User: The target is a bacterial cupin. Where does my 88-residue minibinder sit on it?

Target sequence: MDSPETLLAPMTGAEHRLVGGVQLDFVKAGDARVKRMIYPPGFKWSTHMKPIVGTDLCMHAHLGFLAKGRLHIVYADGITEDLIAPQVVAIEPGHDGWVVGEEPAVLIEFDFEKETLSRLGMDTFHHHRLLPKAE

Starting binder: SKLERMIKELEEMIKGLKQFIALLERILQYEIRLKKEQEAIGSPEAKEIAAEAKEKIKHLRIAIKVLKIFLKDFEEELKQLKEKLAAQ

Backbone model:
Amino acid sequence: MDSPETLLAPMTGAEHRLVGGVQLDFVKAGDARVKRMIYPPGFKWSTHMKPIVGTDLCMHAHLGFLAKGRLHIVYADGITEDLIAPQVVAIEPGHDGWVVGEEPAVLIEFDFEKETLSRLGMDTFHHHRLLPKAE
Amino acid sequence: SKLERMIKELEEMIKGLKQFIALLERILQYEIRLKKEQEAIGSPEAKEIAAEAKEKIKHLRIAIKVLKIFLKDFEEELKQLKEKLAAQ
């Protein structure tokens, strides 16, 4: 794999964990975090993370930058996304997802512990834009 | 060449990371404006919104700083790869 050394090296000031086969570097910023996730080939949230987290679907929003690899996302309502690096991504709560292909997927993200793209006033991402406006 | 391809891929990744940082900076500016507007209103509900915005501002600034350090490291790697190519 021809990944830049910096992409995979330990992040400055980060804690390091291995959770469900995912390599996780994160820096806490109050209730928020900057995270780099390295998802291995063959990773699927419902297979590898669901037994640890215990929810039916991933309920975390992911606001970030997909730096490497490919992810397929499936939402509870059947809407899907195919995300191919490099791109800025916003993945709403209530999804399953998996790595596509033989390369790892590397996601650098910012999130709140109880995250909300809607709480941040995000109007530039178009998936799930059918949610009612808060007024 | 392989080195040229690595350089091109890193350039695209750096561009994308800059776009992500810029997005967070726009959100930061929104929260700053929101805090000021709600402080001017001053109702109990507005004070709560302003207090939330104050915390988001603090956390966004930290996150942006962390990401800019990461970006600087990527830019240094790009520089080193370009120097390696020029030496060939």

Reply: Two binder helices lie across a largely hydrophobic patch of the target's strands, bordered by loops and short helices. All structures and binding effects here are computational predictions, with no experimental measurements behind them.

User: What happens with L23D and H59I together?

Reply: Binder L23 grazes target L63 and V88, while H59 rests against target A29 through A32. This variant ranks far lower than the start. It has no reliable pose, so the contacts cannot explain the drop, and neither edit can be singled out.

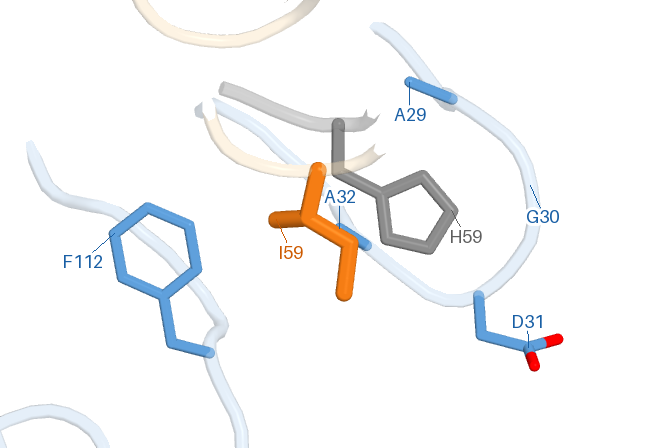
H59I is shown near target A29 through A32 and F112, with the old side chain gray, the new one orange and target residues blue. Throughout, dashed lines are the polar contacts of just the one model drawn; a bond that most other predictions lack is treated as absent in the text.

User: What about K56I?

Reply: Binder K56 touches target F112. The variant ranks far higher and becomes the running best. I56 meets both target F112 and R119, and binder H59 gains a hydrogen bond to the target's A29 backbone. A hydrophobic side chain probably suits the aromatic ring, while also removing a positive charge near the arginine.

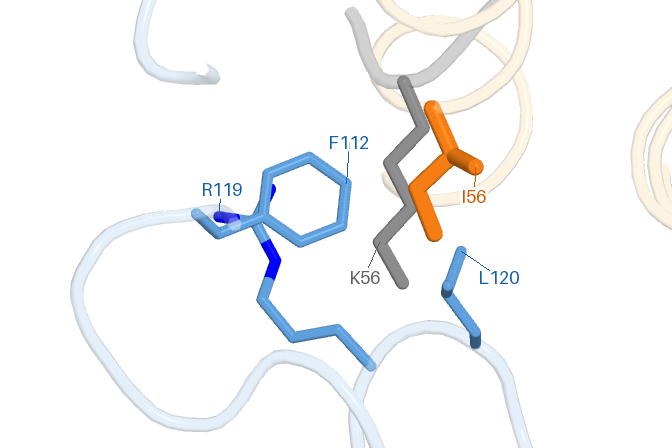
K56I is shown with target F112, R119 and L120.

User: Keeping I56, how does H59L fare?

Reply: Besides that backbone bond, binder H59 contacts target G30, A32 and F112. The edit is predicted to be severely damaging. No dependable pose emerges, but leucine's side chain cannot form hydrogen bonds, which may matter beside this loop.

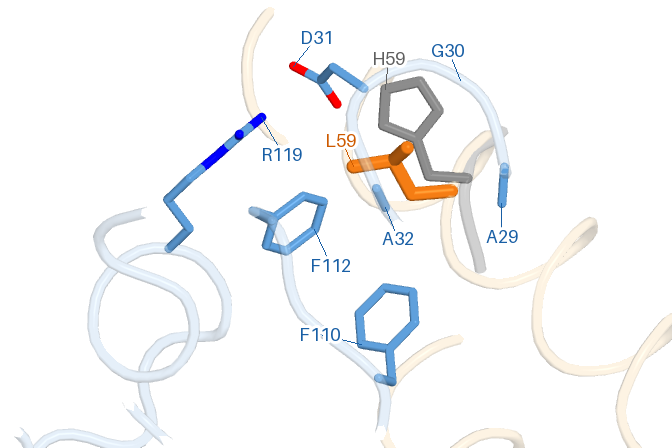
H59L is overlaid on the earlier pose, near target A29 through A32 and F112.

User: And L23A?

Reply: Binder L23 only brushes target L63 and V88. The variant ranks lower than the running best. Alanine makes no lasting target contact, so the leucine may supply useful bulk at the edge of the interface or support the binder's own fold.

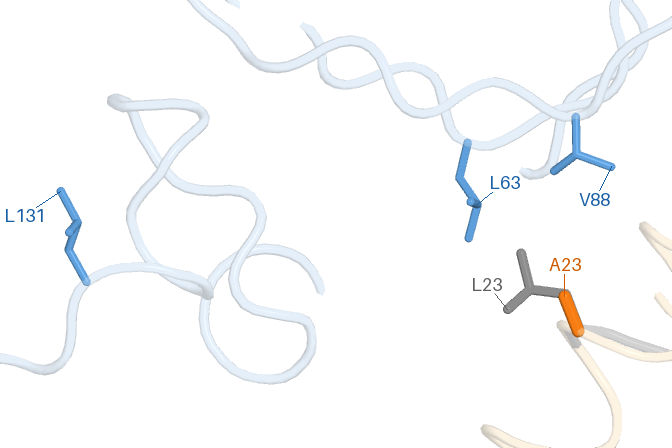
L23A appears with target L63, V88 and L131.

User: What does F70H do?

Reply: Binder F70 lies against target T6, M11 and I108. This variant is inferior by the score. H70 keeps only M11, and binder L24 loses target F110. A smaller, more polar ring probably fills this hydrophobic spot less well.

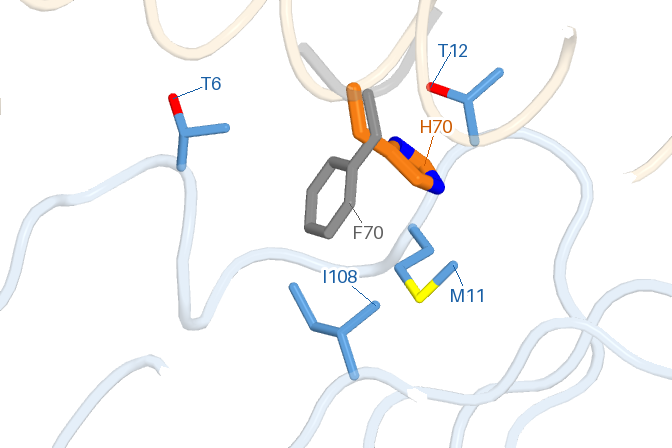
F70H is drawn among target T6, M11, T12 and I108.

User: How about L67V?

Reply: Binder L67 sits against target V34. The edit is predicted to be damaging. Valine still reaches V34, but binder F20 loses target V88 and binder H59 loses target G30. The shorter side chain may change how the helices settle.

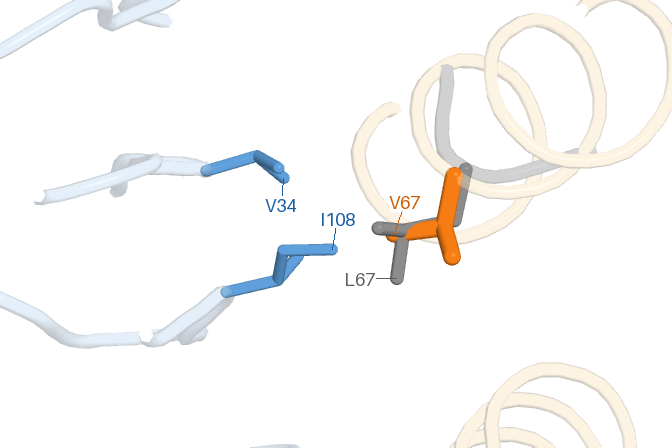
L67V is shown beside target V34 and I108.

User: What follows from E52Q?

Reply: Binder E52 forms a salt bridge with target R119. The variant ranks far below the running best. Q52 holds no steady contact with the target. Since glutamine is similar in size but neutral, the lost charge pairing is the likely cause.

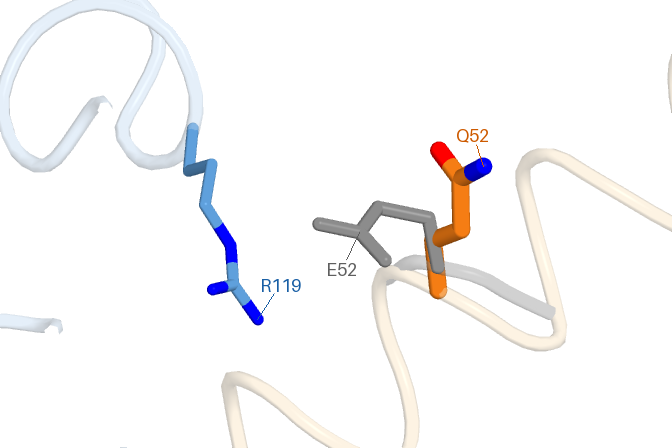
E52Q appears beside target R119.

User: And F20V?

Reply: Binder F20 nestles among target L63, G64, F65, V88 and E109. By the score, this variant is greatly inferior. It cannot be placed on the target with confidence; presumably valine is too small to cover the strand surface that the ring spans.

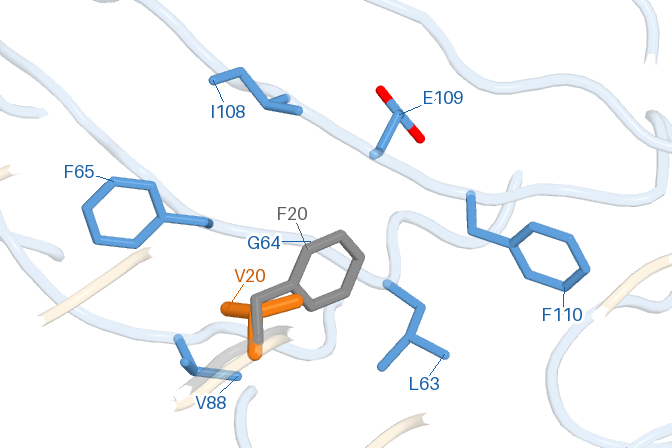
F20V is overlaid on the earlier pose, near target L63, G64, F65, V88 and E109.

User: What if A22D and E31V are combined?

Reply: Binder A22 has no stable target contact, and E31 just skims target R119 and L120. The pair ranks lower. Neither new residue engages the target steadily. Elsewhere, binder Y30 and L34 pick up target L120 and binder I56 reaches target T116, while binder H59 loses target F112. These mixed shifts do not explain the result or point to either edit.

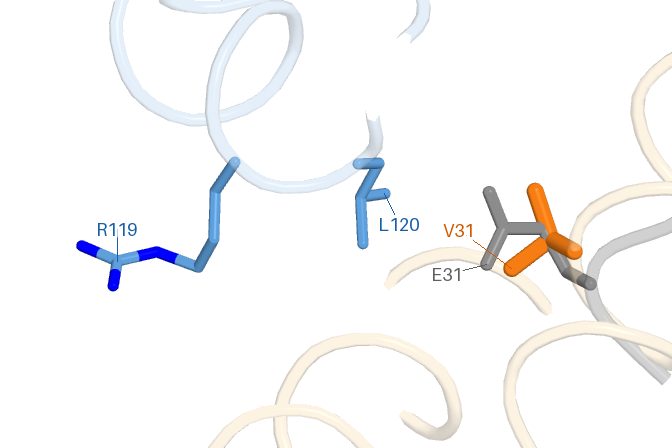
E31V is drawn with target R119 and L120.

User: How does D73L compare?

Reply: Binder D73 lightly touches target T6 and T12. The edit is predicted to be highly damaging. The pose becomes uncertain, leaving no contacts to interpret, though a polar side chain may suit those threonines better.

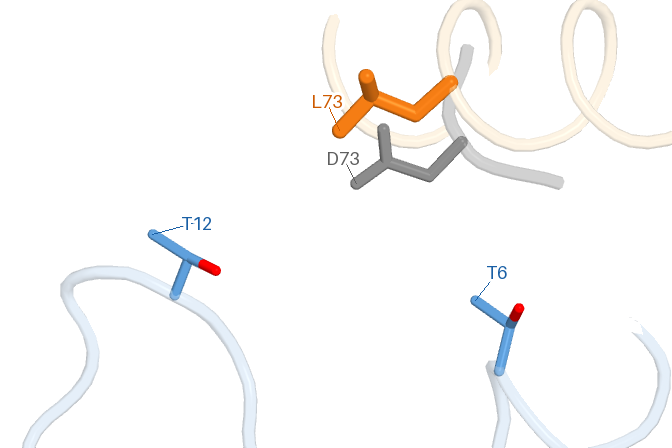
D73L is shown near target T6 and T12.

User: What about M13I?

Reply: Binder M13 contacts target P4, L7, F65 and A67. This edit is predicted to be strongly advantageous and joins K56I in the running best. I13 keeps only P4 and L7, while binder E9 gains contact with target P4 and a salt bridge to target K68. The more compact side chain may let this helix seat more favorably.

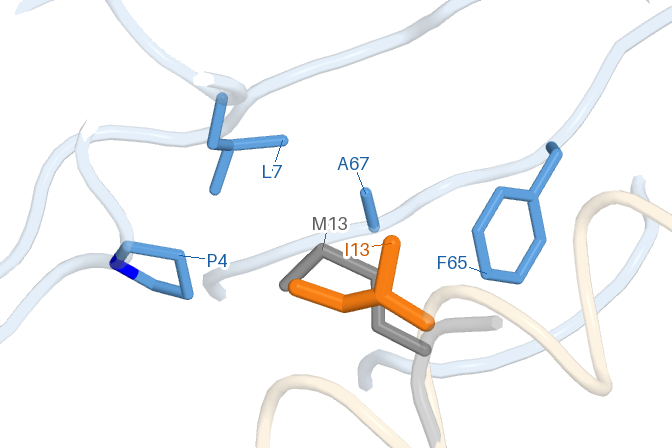
M13I appears among target P4, L7, F65 and A67.

User: On that background, what does I56V do?

Reply: Binder I56 leans on target F112 and R119. The edit is predicted to be tolerated, ranking about the same, so the running best retains isoleucine. V56 touches only F112, and binder F70 gains target R36. Either branched hydrophobic residue seems sufficient here.

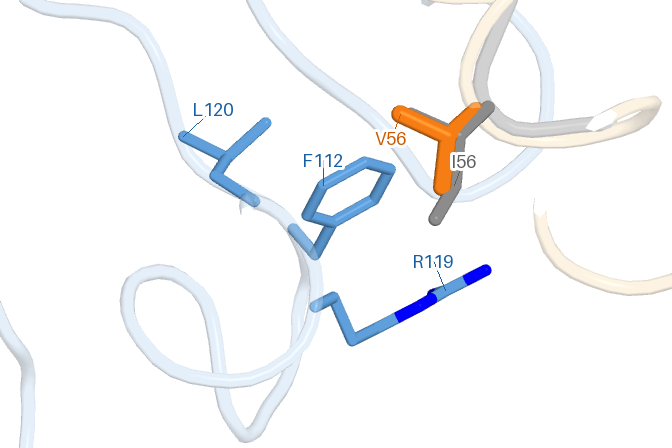
I56V is drawn with target F112, R119 and L120.

User: And G16I with F70L?

Reply: Binder G16 scarcely meets target F65 and V88, while F70 rests on target T6, M11 and I108. The variant ranks far lower. I16 reaches target F65, P86 and Q87, but L70 keeps only I108, and binder I13 loses target L7. Crowding at 16, an underfilled spot at 70, or both could be responsible.

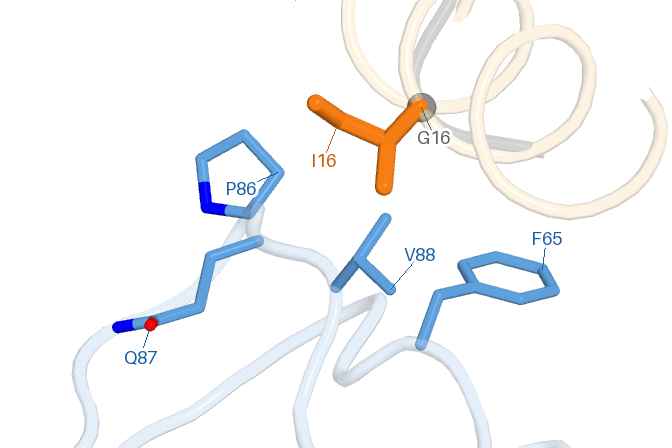
G16I is shown with target F65, P86, Q87 and V88.

User: How do L10R and D73P fare together?

Reply: Binder L10 touches target P4, and in the running best D73 hydrogen-bonds to target T12. The combination is far inferior by the score. R10 has no persistent target contact, P73 rests on target T6, and binder M6 and E9 both lose target P4, with M6 also losing S3. Arginine may unsettle that packing and proline may distort the helix, but their effects cannot be separated.

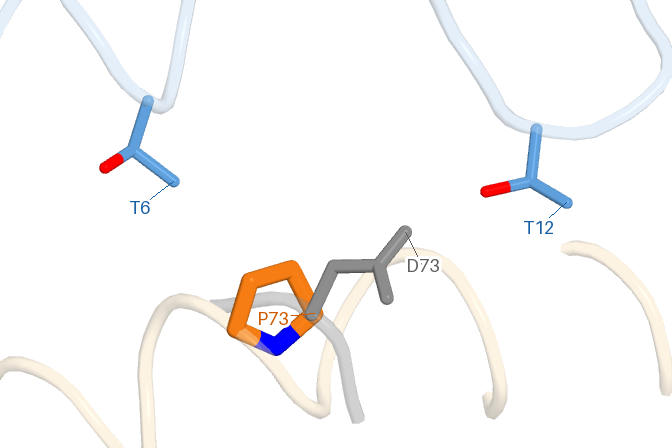
D73P appears near target T6 and T12.

User: What about G16A alone?

Reply: Binder G16 makes only glancing contact with target F65 and V88. This variant ranks lower. A16 meets target P86, while binder I13 loses target L7 and binder I56 loses target F112. Although alanine generally favors helices, even a methyl group may hinder the close approach here. The earlier variant containing G16I loses the same L7 contact.

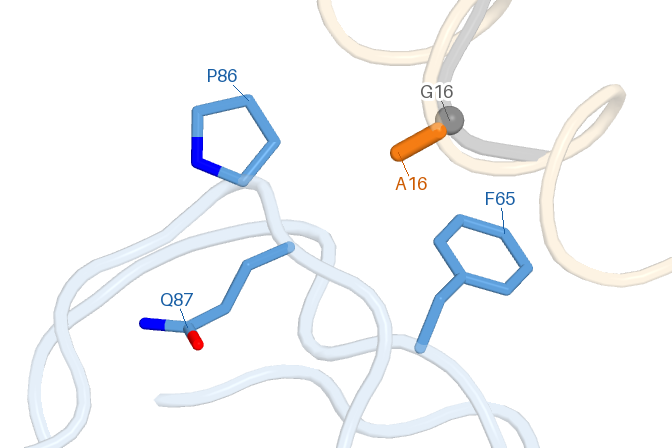
G16A is drawn beside target F65, P86 and Q87.

User: What happens with H59S and F70W?

Reply: Binder H59 hydrogen-bonds to the target's A29 backbone and to D31, and touches G30, A32 and F112. Binder F70 contacts target T6, M11 and I108. The variant is superior by the score and becomes the running best.

S59 bonds to the backbones of target A29 and D31 and still touches F112. W70 spreads across target M11, V34, K35, R36 and I108, with a hydrogen bond to the T12 backbone. Binder L17 also gains target I108, though binder E55 comes near the like charge of target D31. The larger ring and the retained loop bonding may both help, but neither edit is tested alone.

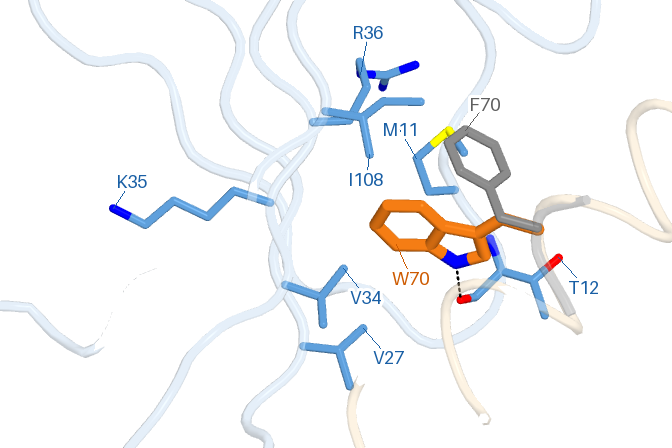
F70W is shown among target M11, T12, V34, K35, R36 and I108.

User: Which design is best overall?

Reply: The one carrying M13I, K56I, H59S and F70W. It ranks far higher than the start, and its interface is predicted with confidence.

Final binder: SKLERMIKELEEIIKGLKQFIALLERILQYEIRLKKEQEAIGSPEAKEIAAEAKEIIKSLRIAIKVLKIWLKDFEEELKQLKEKLAAQ

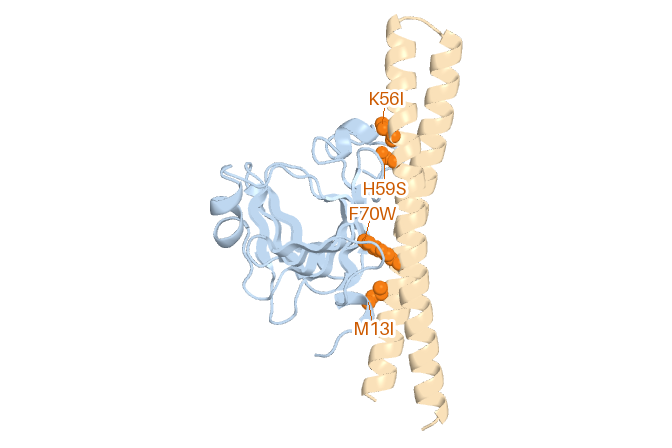
The whole final complex shows the target in pale blue, the binder in pale orange and the side chains that differ from the start as orange spheres.

User: So what does this target want from a binder?

Reply: The predictions favor a hydrophobic center with large aromatic residues: binder F20 on the strands around target F65, and a broad ring at 70 near target M11 and I108, with tryptophan ranking best in company with S59. Around these, they favor isoleucine at binder 13 beside target P4 and L7, isoleucine or valine at 56 against target F112, and leucine at 23 and 67.

At the edges, they favor polar partners: binder E52 for target R119, a hydrogen-bonding side chain at 59 for the target's A29 to D31 stretch, and binder D73 for target T12. They argue against shrinking binder 20, 23, 67 or 70, neutralizing 52, putting aliphatic side chains at 59 or 73, and adding bulk at G16.